# Variants of a minibinder against adenosylcobinamide kinase

Target, adenosylcobinamide kinase: MTDHIGKISIPSGLTLITGGARSGKSSLALRIGQNWGQQVHFIATASAGDDDMARRIENHKSERPDDWETTEAPLEVASAVAEVPPNSLLILDCLTMWTANMLLSGAETGRIEDEALRLSSEIVERESPSIVVTNEVGLGIVPDNELSRQYRDLLGRVNQSVAHNAAQTLFACSGKVLRLENIEDVL

Starting minibinder: GLDVEVDPDEEGVTFIVTFEGTTAEARVSDRGKSLKPLSYPSEEAKYEFLKYMLVSTVYIQQLKDDGVDDFTKEDYRDIFRYYFEQ

This is the structural model for those sequences.
């Protein structure tokens, strides 16, 4: 039997994985799911579009195990979460794309923030652990126009709302991981 | 209709979008992940095109973060068209 050195413990509740581009955050989420040993339900907020576009892009997608249940929910993530079996590990990938989709749909930023808080509260109440992936603000899109600044600020507030309810937050950087502490716990 | 011209280089991608005679241009930089408007016929058109550019850019970056690379010009066009036609 081979022991796994450096296993990440996944507590009940919500684990938020954040980081910058090419940080390994989605790979970390996939590895957690692969090591879970039970049912995994993956919710993708990035959509391939119509069937023709999906087929052209499919060969480039990261590999997910074939036995995972997968739901595409670019907007209605709370409804998708509600349908996940309570004993399945939930992987939601990602808040970054969900926030962009909501902004494009014409939702007001205050509404998007309220939905993020409600969504995180629903996820926390699940019987099995849940993994939520996002981008760390400042390591993503550089705001060189007003809309990009609005999105960056919004994503930051979404991330903060979800992290507030998280049992742990993991920061992925350069293929490495740090566990972050709540500000309240260190004051 | 919608015409999307894409000009990728080592540092990013330039989108030139024409819809019903109106043309807007914006550049997405891979290095800084910036979205920079280059030309547009009005501030209203600028905002409208930038919304679709932003969402498309975020989508492309998430695919790249997931290990999907080797995007063709057609891939960039199809992604933008998908979001624009929703």
């Amino acid at each position: 039997m081979t022991d796994h050195i450096g296993k990440i413990s996944i507590p009940s509740g919500l684990t938020l994985i954040t980081g910058g581009a090419r940080s390994g955050k989605s790979s970390l989420a996939l590895r957690i799911g692969q090591n879970w040993g039970q049912q995994v339900h993956f919710i993708a907020t990035a959509s391939a579009g119509d069937d023709d576009m999906a087929r052209r892009i499919e060969n480039h997608k990261s590999e997910r195990p074939d036995d995972w249940e997968t739901t595409e929910a670019p907007l209605e993530v709370a409804s998708a979460v509600a349908e996940v079996p309570p004993n399945s590990l939930l992987i939601l990938d990602c808040l970054t794309m969900w926030t962009a989709n909501m902004l494009l749909s014409g939702a007001e930023t205050g509404r998007i923030e309220d939905e993020a808080l409600r969504l995180s509260s629903e996820i926390v109440e699940r019987e099995s652990p849940s993994i939520v992936v996002t981008n760390e603000v400042g390591l993503g899109i550089v705001p060189d126009n007003e809309l990009s600044r609005q999105y960056r600020d919004l994503l930051g507030r979404v991330n903060q709302s979800v992290a507030h309810n998280a049992a742990q937050t993991l920061f992925a950087c350069s293929g490495k991981v740090l566990r972050l502490e709540n500000i309240e716990d260190v004051l | 209709g919608l015409d999307v011209e894409v000009d990728p280089d080592e540092e990013g991608v330039t989108f030139i979008v024409t819809f019903e005679g109106t043309t807007a241009e914006a550049r997405v930089s891979d290095r800084g992940k910036s979205l920079k408007p280059l030309s547009y016929p009005s501030e209203e058109a600028k905002y409208e095109f930038l919304k679709y550019m932003l969402v498309s850019t975020v989508y492309i970056q998430q695919l790249k973060d997931d290990g999907v690379d080797d995007f063709t010009k057609e891939d960039y066009r199809d992604i933008f068209r998908y979001y624009f036609e929703q």

All structures and binding effects described here, however plausible, were predicted rather than measured.

## Y59N/D69E

Binder Tyr59, in helix 1, lay against target Ala46, Ser47 and Met97 and hydrogen-bonded to the Ser47 backbone; loop residue Asp69 had no consistent partner. Predicted binding was greatly reduced, and no reliable complex was obtained. Asparagine may have been too small to replace the ring, although the two changes were not separated here.

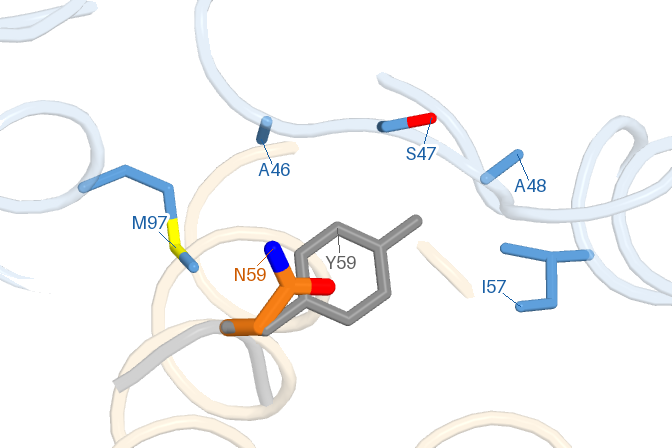
Y59N overlaid on the earlier pose near target Ala46, Ser47 and Met97, with the old side chain gray, the new one orange and target residues blue. Here and below, any dashes link polar atoms that lie close in one sampled model; some don't hold up in repeat predictions, and the text doesn't count them.

## K51W/Y82Q

Binder Lys51, in helix 1, contacted target Leu147, while Tyr82, in helix 2, hydrogen-bonded to target Ser47 and rested on Gly49. This design was much less likely to bind, by the model, and could not be placed with confidence. Crowding by tryptophan or lost packing at position 82 could have contributed.

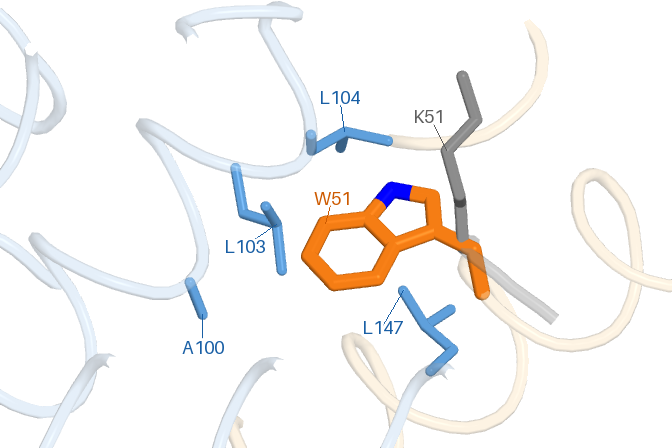
K51W overlaid on the earlier pose, with target Ala100, Leu103, Leu104 and Leu147.

## V55W

Binder Val55, in helix 1, sat against target Ala100 and Leu104. Tryptophan was predicted to be strongly deleterious. No dependable pose emerged, suggesting that this hydrophobic patch lacked room for an indole ring.

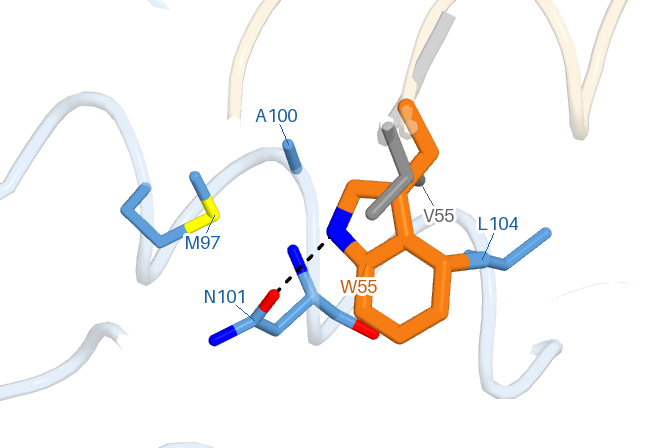
V55W with target Met97, Ala100, Asn101 and Leu104.

## Y59I

Isoleucine replaced binder Tyr59, the partner of target Ala46, Ser47 and Met97. The design was expected to be a far weaker binder, and its placement was uncertain. Hydrophobicity alone apparently did not suffice: like asparagine, isoleucine lacks the reach and flat surface of tyrosine.

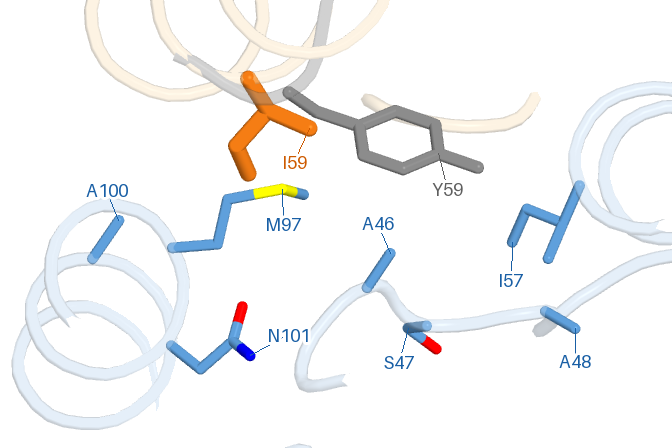
Y59I with target Ala46, Ser47, Ile57 and Met97.

## V68Q/Y82T

Binder Val68, in a loop, touched target His60, and binder Tyr82 met target Ser47 and Gly49. Together, the changes were expected to reduce affinity sharply, leaving no trustworthy complex. Either polar replacement might have removed useful nonpolar surface.

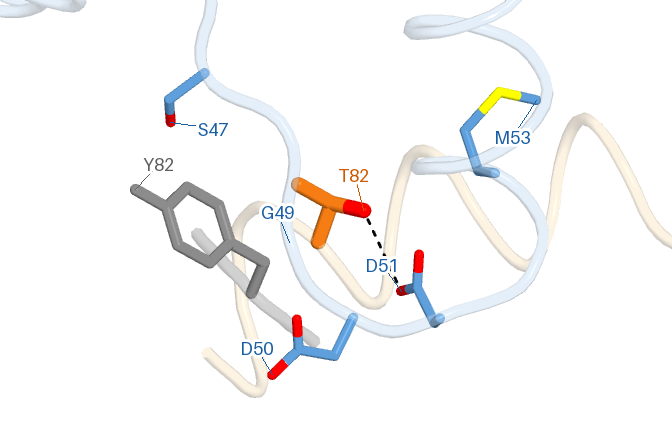
Y82T with target Ser47, Gly49 and Met53.

## E74L

Binder Glu74, in helix 2, made no persistent contact with the target. With leucine, predicted binding was greatly reduced and the pose was unresolved. The contacts did not explain this result. The starting sequence remained the working design.

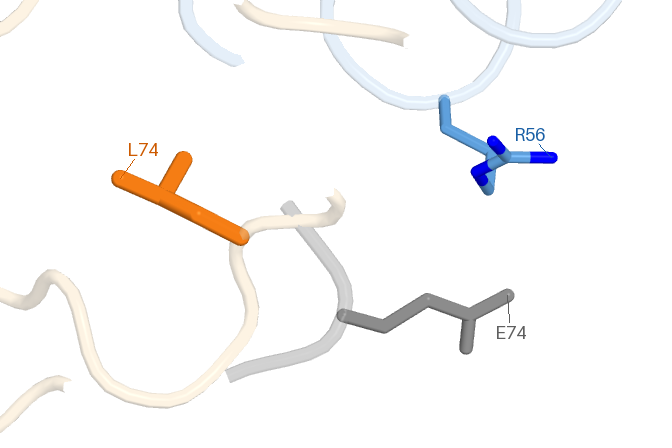
E74L overlaid on the earlier pose, with target Arg56.

## L35I

Binder Leu35, in strand 4, hydrogen-bonded through its backbone to target Asn145. Isoleucine was predicted to be beneficial and entered the working design. The bond persisted, and binder Asp66 gained a salt bridge to target Lys61. Because β-branched residues favor strands, isoleucine may have steadied this segment.

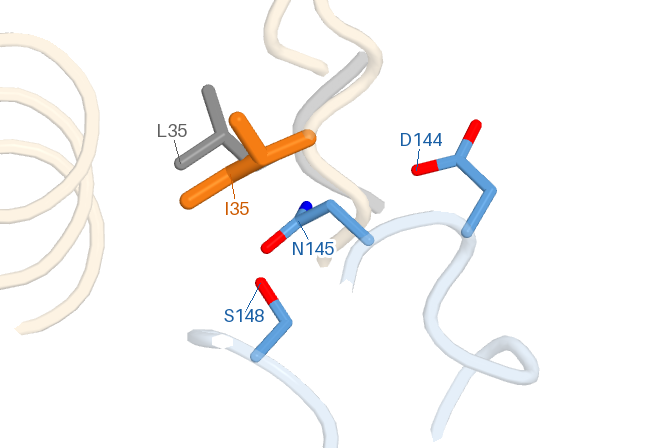
L35I with target Asp144, Asn145 and Ser148.

## D30Y/F71Y

Two binder loop residues were changed: Asp30, salt-bridged to target Arg22, and Phe71, lying against target Met53. The result was expected to be a much weaker binder than the working design and had no reliable pose. Lost charge pairing or a poorly accommodated tyrosine could have been responsible.

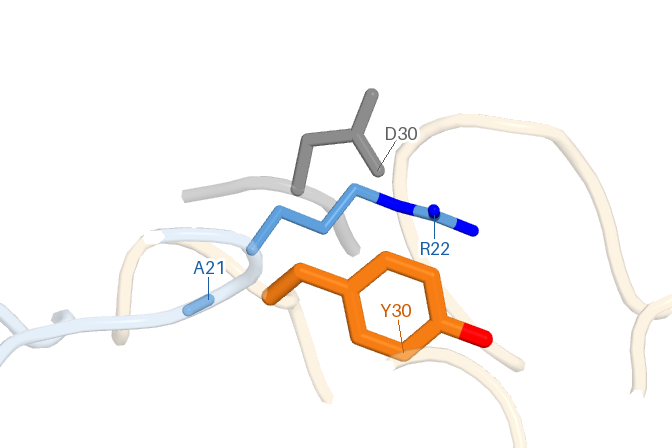
D30Y overlaid on the earlier pose, with target Ala21 and Arg22.

## D30M/T72Y

In the binder's loops, Asp30 paired with target Arg22 and Thr72 grazed target Arg56. The combination was predicted to be highly deleterious. Met30 only brushed target Ile141, and Tyr72 found no stable partner. Binder Asp66 gained a hydrogen bond to target Ser26, while binder Leu50 lost target Asn145. These distant shifts suggested altered seating, attributable to neither change alone.

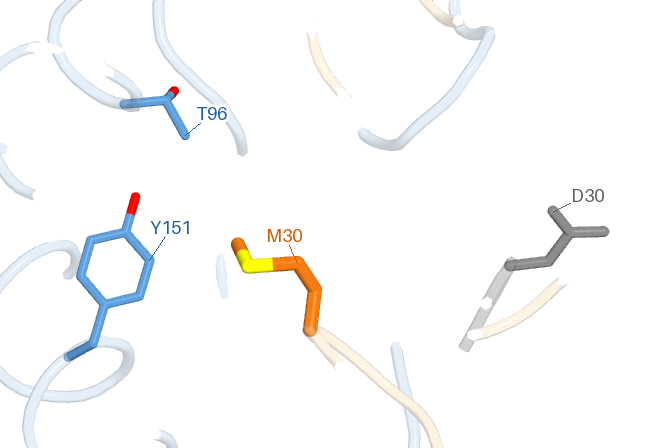
D30M with the earlier binder overlaid on the new pose, showing target Thr96 and Tyr151.

## D69E

In the working design, binder loop residue Asp69 formed a salt bridge with target Arg22. Lengthening it to glutamate was expected to reduce affinity. Glu69 instead made a backbone hydrogen bond to target Arg56. Binder Arg31 and Lys33 gained contacts, but binder Leu50, Asp65 and Asp66 lost interactions with target Asn145, Arg22 and Lys61, respectively. With charge conserved, side-chain length probably mattered.

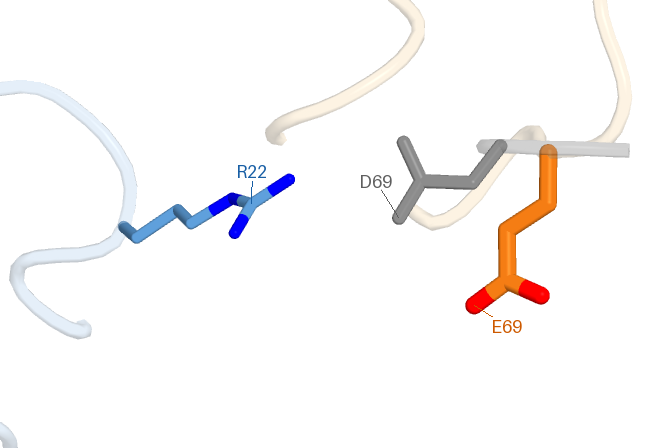
D69E with target Arg22.

## D30R/I35H

Binder Asp30 paired with target Arg22, and the backbone of binder Ile35 bonded to target Asn145. The design was less likely to bind, by the model. Arg30 skimmed target Ala21, Gly140 and Val142, and His35 held no lasting contact. Losing both original interactions may have outweighed new contacts from binder Gln62 to target Thr96 and Asn135.

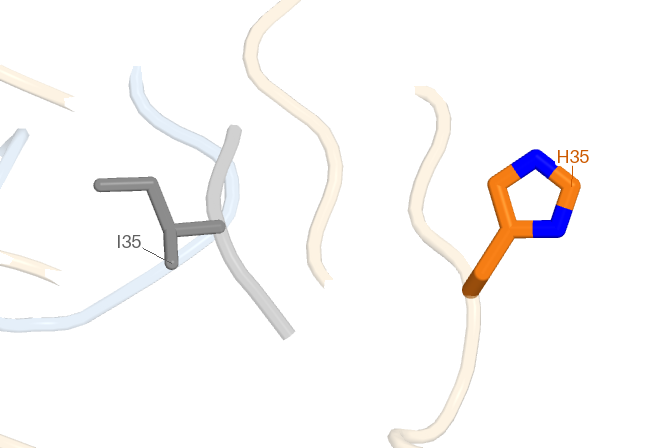
I35H with the earlier binder overlaid on the new pose and no target residue close enough to draw.

## D30S/L54Y

Binder Asp30 engaged target Arg22, while Leu54, in helix 1, nestled against target Leu147 and Tyr151. Predicted binding was severely reduced, with no convincing complex. Tyrosine may have been too bulky or polar for that patch, although its effect was not isolated.

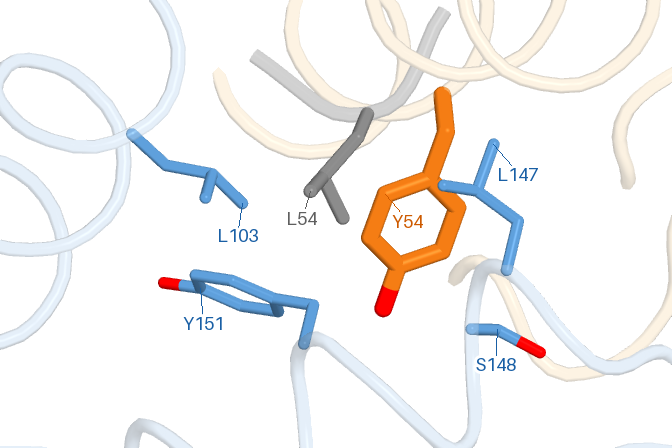
L54Y with target Leu103, Leu147, Ser148 and Tyr151.

## F71L

Binder loop residue Phe71 rested on target Met53. Leucine was expected to enhance affinity and joined L35I in the working design. Leu71 only lightly touched target Met53 and Arg56, but binder Ser34 and Asp70 gained hydrogen bonds to target Asp144 and Arg56, respectively, and binder Val58 reached target Ile141. The smaller side chain perhaps let the wider interface settle.

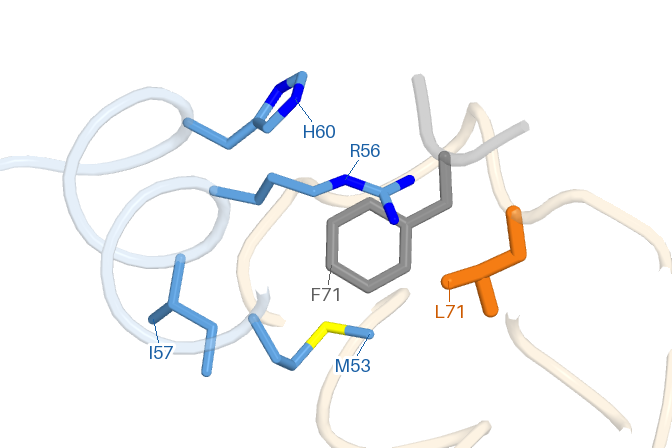
F71L with target Met53, Arg56, Ile57 and His60.

## K33L/Y82M

Binder Lys33, in strand 4, touched target Gly140 and shared a backbone hydrogen bond with Val142; binder Tyr82 contacted target Ser47 and Gly49. This design was expected to be a stronger binder, and both changes were kept.

Leu33 bonded backbone to backbone with both Gly140 and Val142, while Met82 lay against Ser47 without the former hydrogen bond. Binder Asp30, Lys51 and Gln62 gained contacts with target Arg22, Leu104 and Cys94, respectively, whereas contacts with target Asp144 and Ile141 were lost. Better strand pairing was one possible reason, but neither change was tested alone.

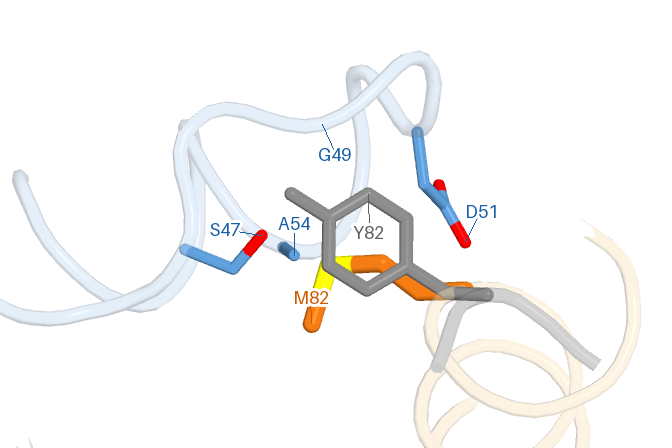
Y82M with target Ser47, Gly49, Asp51 and Ala54.

## D30I

Binder Asp30, salt-bridged to target Arg22, was replaced by isoleucine. The change was predicted to be roughly neutral and was not kept. Ile30 had no regular target partner, so the bridge appeared dispensable here, perhaps because binder Asp69 also paired with Arg22. The earlier double changes involving position 30 therefore could not simply be explained by its loss.

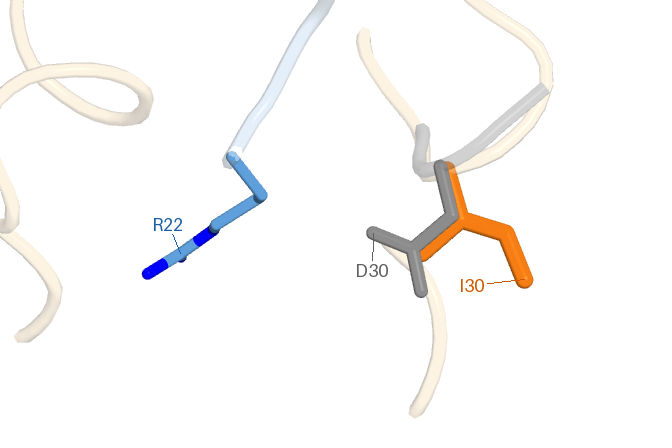
D30I with target Arg22.

## K33L/L35I/F71L/Y82M

The best design overall carried these four changes, and its predicted binding was greatly improved over the start, with a confidently modelled interface.

Final sequence: GLDVEVDPDEEGVTFIVTFEGTTAEARVSDRGLSIKPLSYPSEEAKYEFLKYMLVSTVYIQQLKDDGVDDLTKEDYRDIFRMYFEQ

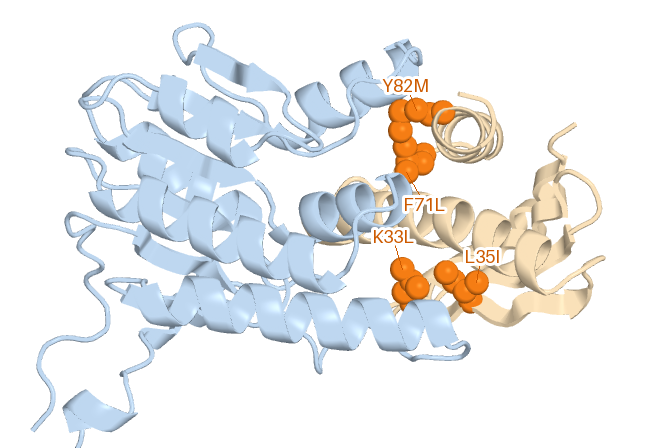
The final complex, with the target pale blue, the binder pale orange and side chains differing from the start as orange spheres.

The predictions favored a largely hydrophobic face on binder helix 1: Leu54 against target Leu147 and Tyr151, compact Val55 and Val58 around target Ala100, and aromatic Tyr59 against target Ala46 and Met97. Binder strand 4 supplied backbone hydrogen bonds to target Gly140, Val142 and Asn145, with leucine at position 33 and β-branched isoleucine at 35. Acidic binder residues Asp65, Asp66 and Asp69 complemented target Lys25, Lys61 and Arg22, respectively. Leucine was preferred at binder position 71, and methionine was accommodated at 82.

The predictions disfavored a bulky ring at binder position 55, loss of the ring at 59, a longer acid at 69 and leucine at 74. Large aromatics at 51 and 54, and glutamine or threonine at 82, were also suspect, though seen only in paired changes.